Editing a minibinder against MioC

The target was the MioC protein from Paraglaciecola.

Target sequence: MVDFEIIVGSVLGASEYVAEAIEEKLTEYKLTSQVHLSPDLTEISNAATWIICTSTHGAGDLPDNIHKFIKQVESTDLSGTTFILVGLGDSSYDTFCHGALKIEKILKNSGARLDTPALNIDVLNQPIPEHSAIQWLEIWLDSRG

Starting binder: QVTEEDLARYKRMGSRKVGRKLTDEQFLEYMEARIRTLQADGNPEASELARMLKLIKEYLAAR

Predicted starting complex, target first:
């Protein structure tokens, strides 16, 4: 039983590094977490707070590794589940961070609650995206009390 | 602006994937191979890692 479930949309890209940095920061706060690089809703506790870290693929699609999880979410009542969200994108594309927007809508439609505005990181402007993610996470953790 | 803490994290993650502790040079080779895999698959995440690797190389050269 973990305090946080970290759900990653990407297994080879920058979102994996963001997720690891988040896991390490949570540990500094004495909070437990688990990283899911092949997320399966049957292995993810909805009693935990979810942290979604995802890239955007071509045409604004989500990375392939999270498609199973998304299908599971669309058919599940997630009332009472809380999440926060980090999206990575490249602002030179019209579909900048559309993957994160898609996940946000799907989770909310299934009843989950976004606890703070999503963080969208432009990798053109922040090529070490975990620095932004960690600063944002610290603010949120500190605000929870 | 890569920090020593960033580099340590990246090397731990790479070392976990390959099953042994990587030197800086072995880590750079690992990252370059990972980027080539993404490029071969047409995965746009390759550009994310390429930008990151450029900064890592600059940090190592200046260290």
């Amino acid at each position: 039983m973990v305090d946080f479930e970290i759900i990653v949309g990407s297994v080879l890209g920058a979102s994996e590094y963001v997720a690891e940095a988040i896991e390490e920061k949570l540990t500094e706060y004495k909070l437990t977490s688990q990283v899911h690089l092949s997320p399966d809703l049957t292995e993810i506790s909805n009693a935990a707070t979810w942290i979604i870290c995802t890239s955007t693929h071509g045409a604004g699609d989500l990375p392939d590794n999270i498609h199973k999880f998304i299908k599971q979410v669309e058919s599940t009542d997630l009332s009472g589940t809380t999440f926060i969200l980090v999206g990575l994108g490249d602002s030179s594309y019209d579909t900048f961070c559309h993957g994160a927007l898609k996940i946000e809508k799907i989770l909310k439609n299934s009843g989950a609650r976004l606890d703070t505005p999503a963080l969208n990181i432009d990798v053109l402007n922040q090529p070490i995206p975990e620095h932004s993610a960690i600063q944002w996470l610290e603010i949120w953790l500190d605000s929870r009390g | 602006q890569v920090t020593e803490e960033d580099l340590a994290r990246y090397k731990r993650m790479g070392s976990r994937k390959v099953g042994r502790k990587l030197t800086d040079e072995q880590f750079l080779e690992y990252m370059e191979a990972r980027i080539r895999t993404l490029q071969a698959d047409g995965n746009p995440e390759a550009s994310e890692l390429a930008r990151m690797l450029k900064l890592i190389k600059e940090y190592l050269a200046a260290r």

All structures and binding outcomes here were computed, and none were measured.

1. p.Glu45Asp + p.Leu55Gly changed the binder's third helix. Glu45 had hydrogen-bonded to target Ser10, Ser55 and His57, while Leu55 lay against target Pro127 and Ile128. The pair likely disfavored complex formation, strongly so, and the starting design remained the reference. Asp45 lost the bond to target Ser55, and Gly55 made no lasting contact. Glycine may also have loosened the helix, though neither edit was isolated.

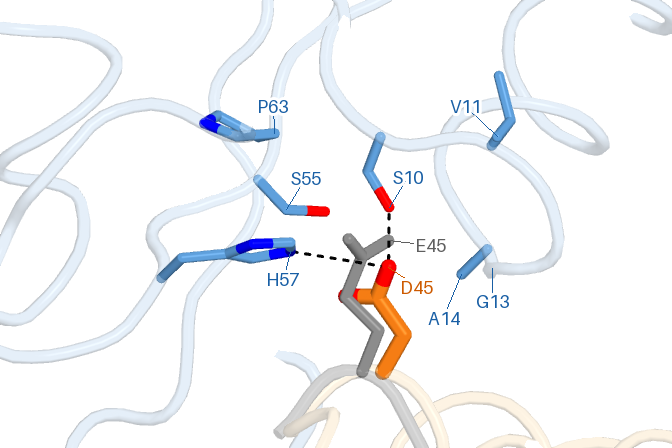
The edit p.Glu45Asp near target Ser10, Ser55 and His57, with the old side chain gray, the new one orange and target residues blue. Only one of the repeated predictions is pictured each time, with dashes for its possible hydrogen bonds; the text counts only contacts that most of the models share.

2. p.Glu45Ser shortened the same hydrogen-bonding glutamate. Predicted binding was about level with the reference, which stayed. Ser45 kept only the bond to target Ser10, suggesting that glutamate's wider network was dispensable.

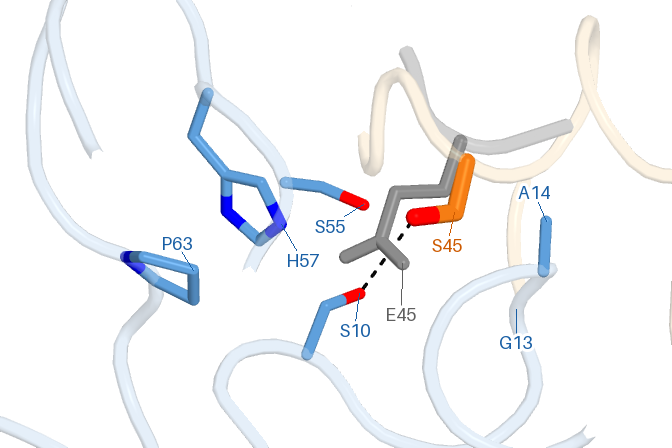
The edit p.Glu45Ser near target Ser10, Ser55 and His57.

3. p.Gln1Phe + p.Tyr10Asp replaced a terminal residue that grazed target His131 and a first-helix tyrosine that packed against target Tyr17 and hydrogen-bonded to Glu130. Per the model, binding fell steeply, and both edits were dropped. The variant could not be placed reliably on the target. Putting an acid beside target Glu130 was a plausible cause, but Phe1 could have contributed.

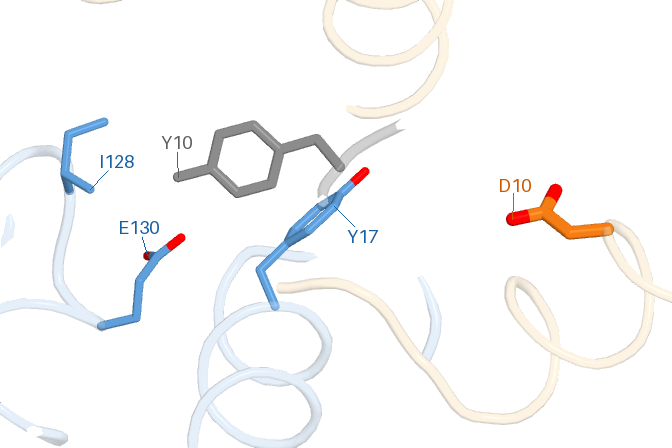
The edit p.Tyr10Asp, laid onto the earlier design's pose, with target Tyr17, Ile128 and Glu130.

4. p.Met13Leu + p.Glu45Lys altered a methionine resting on target Glu16, Tyr17 and Glu20, and reversed the charge facing target Ser10 and His57. The computed comparison came out worse, so the reference stood. Leu13 kept the same neighbors, but Lys45 touched only target Leu12, and binder Arg34 lost its hold on target Leu12 and Glu16. That pointed toward the lysine without proving it responsible.

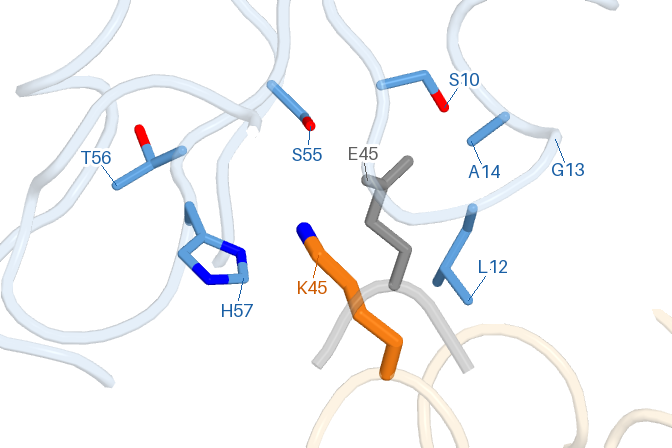
The edit p.Glu45Lys near target Ser10, Leu12 and His57.

5. p.Tyr10Ile removed the ring that met target Tyr17 and Glu130. Its predicted effect on binding was a reduction, and it was not kept. Ile10 still touched target Tyr17 but no longer met Glu130, suggesting that tyrosine's reach and hydroxyl mattered.

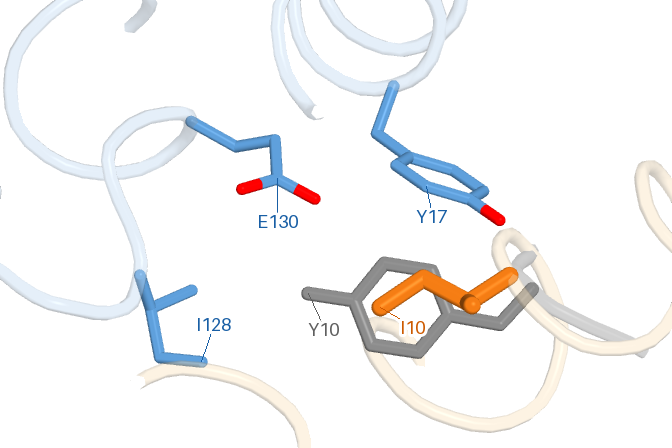
The edit p.Tyr10Ile among target Tyr17, Ile128 and Glu130.

6. p.Glu5Lys reversed the charge of a first-helix residue with no consistent target contact. It likely favored complex formation, and the variant became the reference. Lys5 formed a salt bridge with target Glu28. A positive charge presumably suited this acidic target helix better than a negative one.

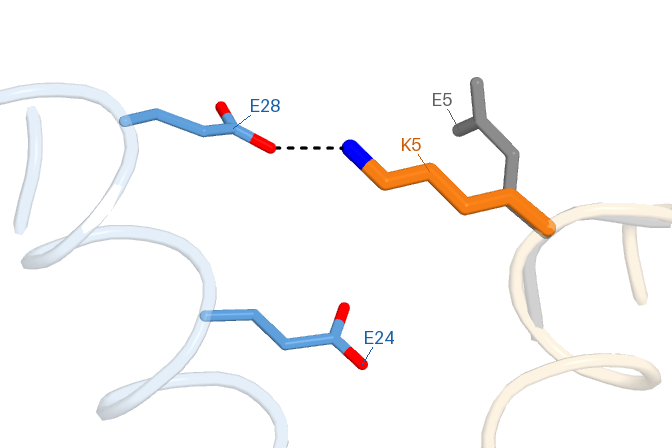
The edit p.Glu5Lys beside target Glu24 and Glu28.

7. p.Lys17Arg + p.Arg34Glu changed two residues that both formed salt bridges with target Glu16. Arg34, in the second helix, also hydrogen-bonded to target Tyr17 and the Leu12 backbone. Modelled binding showed a gain, and both edits entered the reference. Arg17 kept its bridge, while Glu34 touched target Leu12 and bonded to Tyr17. With Glu34's bridge gone, the contacts offered no clear explanation, and neither edit could be credited alone.

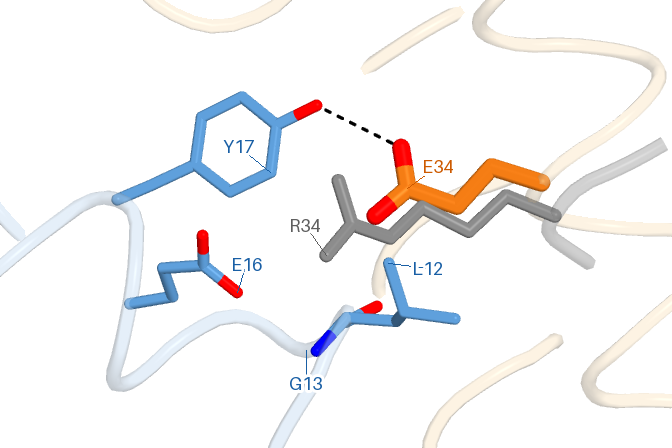
The edit p.Arg34Glu near target Leu12, Glu16 and Tyr17.

8. p.Arg51Tyr replaced a third-helix arginine that only brushed target Val123, Leu124 and Pro127. Per the model, binding moved downward, leaving the reference unchanged. Tyr51 packed against all three and hydrogen-bonded to target Asp90, but binder Glu34 and Glu45 lost bonds to target Tyr17 and the Ala14 backbone, respectively. The contacts did not clearly account for the decline.

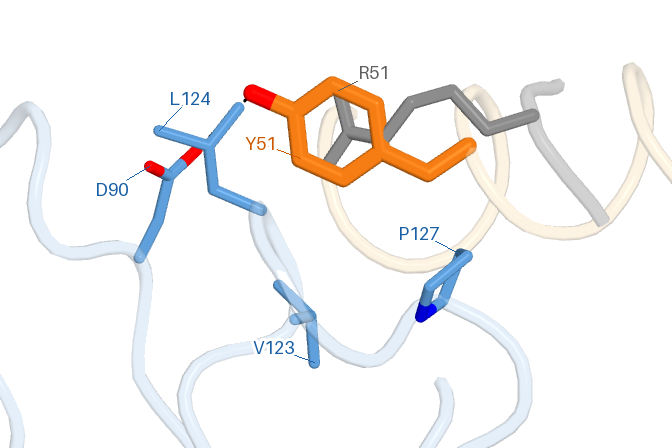
The edit p.Arg51Tyr among target Asp90, Val123, Leu124 and Pro127.

9. p.Arg51Tyr + p.Leu55Pro replaced that lightly engaged arginine together with the leucine lying on target Pro127 and Ile128. The computed comparison came out better, making this the reference. Tyr51 again bonded to target Asp90 and covered the nonpolar patch, while Pro55 kept leucine's partners. Proline was the only difference from trial 8, so it helped alongside Tyr51, perhaps by bending the helix into a better fit. It was not tried alone.

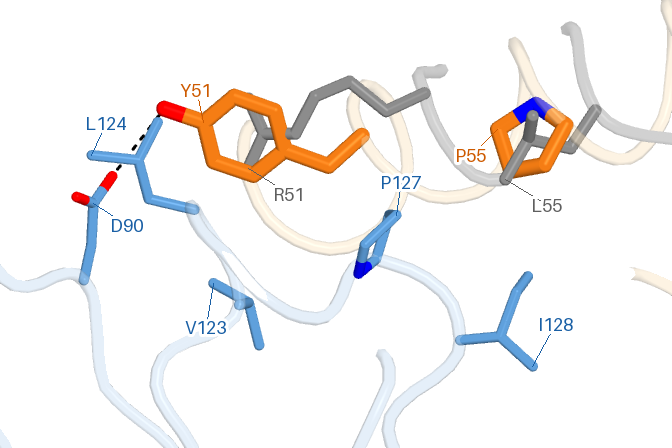
The edits p.Arg51Tyr + p.Leu55Pro with target Asp90, Val123, Leu124, Pro127 and Ile128.

10. p.Leu49Lys + p.Met52Gln put polar side chains in place of two third-helix residues that packed against target Ala14 and Tyr17. The predicted effect was a reduction in binding, and both were discarded. Lys49 and Gln52 bonded to the target backbone at Leu12 and Ala14, respectively, but Gln52 lost contact with target Tyr17. The new bonds probably did not repay the cost of burying polar groups.

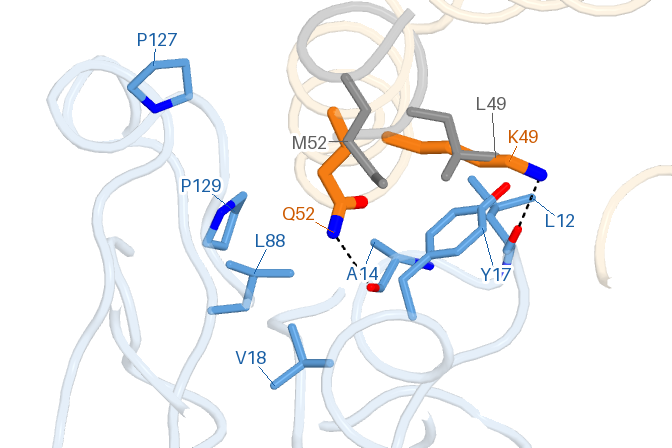
The edits p.Leu49Lys + p.Met52Gln near target Leu12, Ala14, Tyr17 and Pro129.

11. p.Lys5Asn + p.Leu49Asn replaced the lysine paired with target Glu28 and the leucine covering target Gly13, Ala14 and Tyr17. Together they likely disfavored complex formation by a wide margin, and the reference held. Asn5 traded the salt bridge for a hydrogen bond to target Glu24. Asn49 bonded to the target's Leu12 backbone but left Gly13 and Tyr17. Lost charge pairing and lost nonpolar packing could both have mattered.

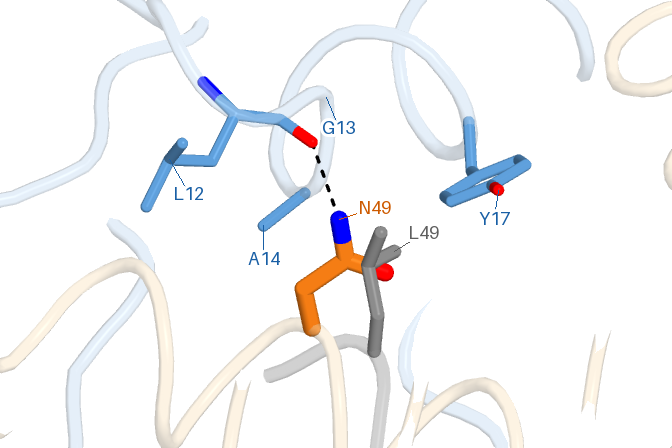
The edit p.Leu49Asn near target Leu12, Gly13, Ala14 and Tyr17.

12. p.Asp6Asn + p.Arg17Met neutralized two first-helix charges. Asp6 had bonded to target His131 while sitting near the like-charged Glu130, and Arg17 had met target Leu12 and Glu16. Modelled binding showed a large loss, so neither edit was kept. Asn6 bonded to both of those nearby target residues, whereas Met17 only skimmed target Leu12. The missing bridge to target Glu16 was the likelier cause, though it was not isolated.

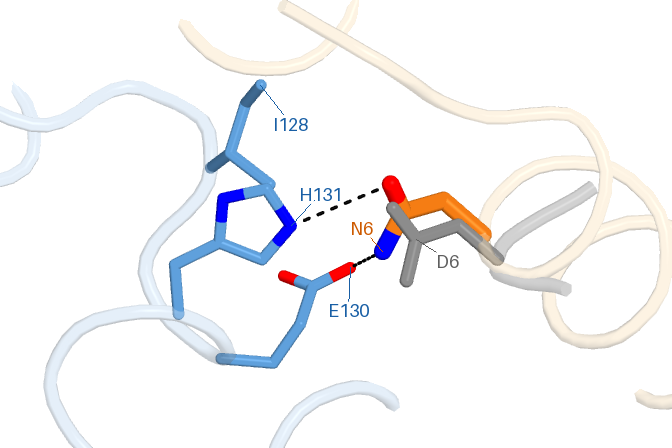
The edit p.Asp6Asn near target Ile128, Glu130 and His131.

13. p.Met13Lys added a charge where methionine lay across target Glu16, Tyr17 and Glu20. Per the model, binding hardly moved, and Met13 stayed. Lys13 formed a salt bridge with target Glu16 and bonded to the Val11 backbone, but binder Arg17 and Glu34 slipped off target Leu12. The gains and losses may have cancelled.

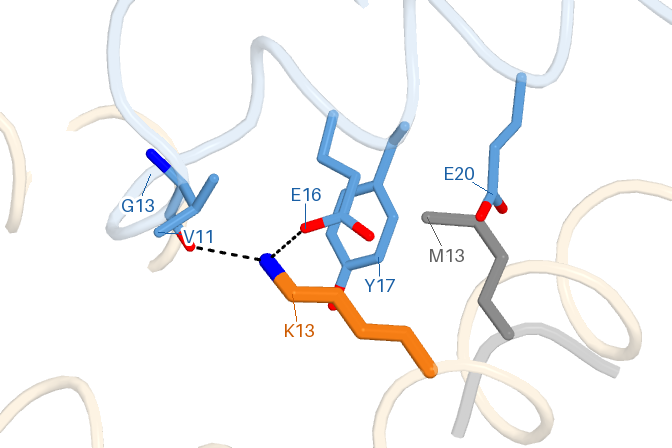
The edit p.Met13Lys near target Val11, Glu16, Tyr17 and Glu20.

14. p.Lys5Arg exchanged the lysine that touched target Glu24 and paired with Glu28. The computed comparison was roughly even, and Lys5 remained. Arg5 bridged both glutamates, suggesting that positive charge mattered more here than which side chain supplied it.

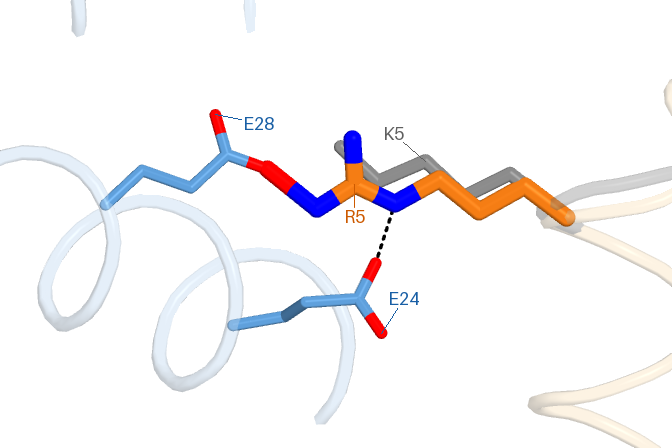
The edit p.Lys5Arg beside target Glu24 and Glu28.

15. p.Leu38Ile reshaped a second-helix residue in faint contact with target Val11 and Leu12. The predicted effect on binding was a reduction, so Leu38 stayed. Ile38 packed against target Leu12, but binder Arg17 lost that contact and binder Glu45 lost packing with target Gly13 and His57. Branching closer to the backbone may have disturbed the fit around this target loop.

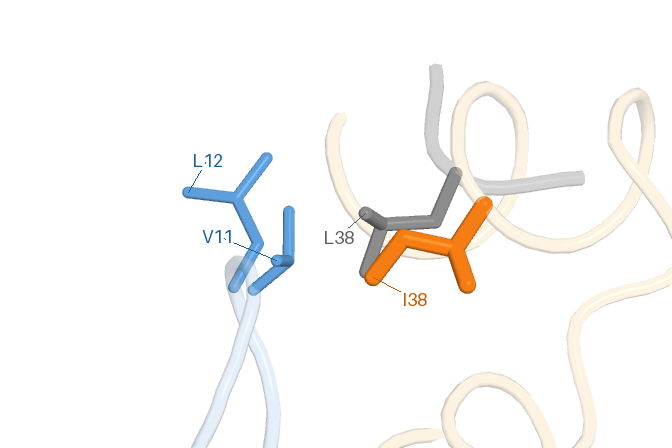
The edit p.Leu38Ile beside target Val11 and Leu12.

16. p.Tyr51His shrank the ring that bonded to target Asp90 and covered Val123, Leu124 and Pro127. It likely disfavored complex formation and was set aside. His51 kept the nonpolar contacts but lost the hydrogen bond, suggesting that tyrosine's reach to target Asp90 was useful in the Pro55 background.

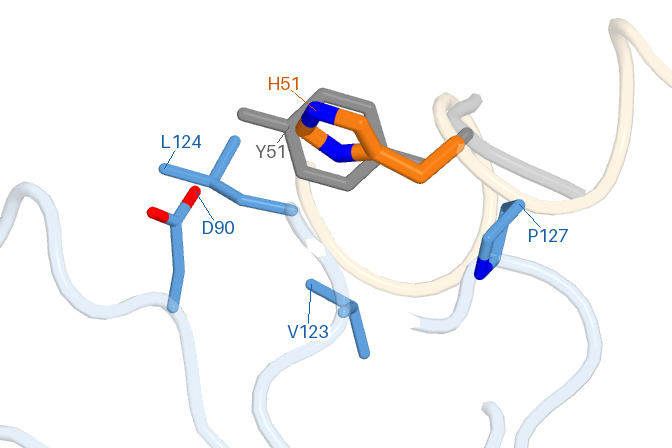
The edit p.Tyr51His among target Asp90, Val123, Leu124 and Pro127.

17. p.Arg16Asn replaced a first-helix arginine paired with target Glu20. Modelled binding was about on par with the reference, which stayed. Asn16 had no persistent target contact, so this bridge apparently contributed little.

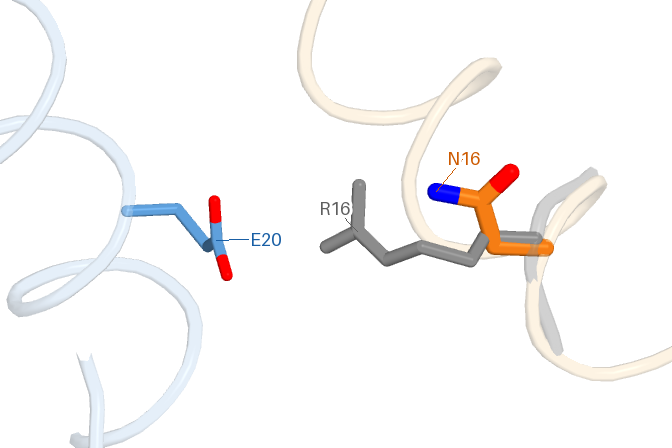
The edit p.Arg16Asn opposite target Glu20.

The best design came from trial 9 and carried p.Glu5Lys + p.Lys17Arg + p.Arg34Glu + p.Arg51Tyr + p.Leu55Pro. It was predicted to bind far better than the start, with a confidently modelled interface.

Final binder: QVTEKDLARYKRMGSRRVGRKLTDEQFLEYMEAEIRTLQADGNPEASELAYMLKPIKEYLAAR

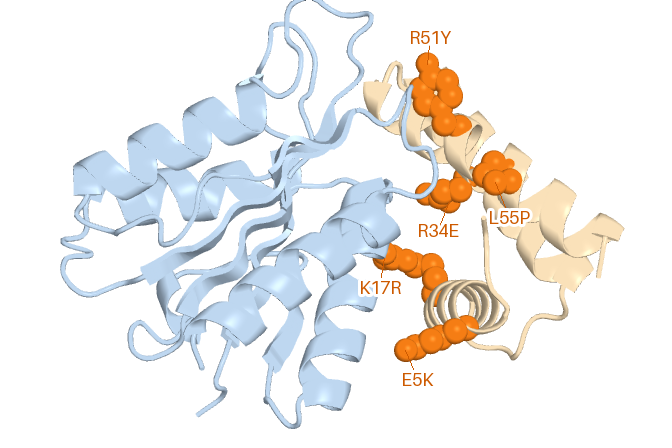
The whole final complex, with the target pale blue, the binder pale orange and side chains that differ from the start as orange spheres.

Against this target, the predictions favored a first binder helix offering positive charge to an acidic surface: lysine or arginine at position 5 for target Glu28, and probably a basic residue at 17 for target Glu16. They preferred tyrosine at binder position 10, spanning target Tyr17 and Glu130, and leucine over isoleucine at 38. In the third helix, they favored nonpolar residues at 49 and 52 over target Ala14 and Tyr17, and Tyr51 together with Pro55 at target Asp90 and the Val123 to Ile128 loop.

Binder positions 13, 16 and 45 tolerated lysine, asparagine and serine, respectively. The predictions argued against Tyr51 without Pro55 and against smaller residues at 10 or 51. On evidence from paired edits only, they also discouraged polar residues at 49 and 52, lysine at 45, glycine at 55 and neutralizing position 17.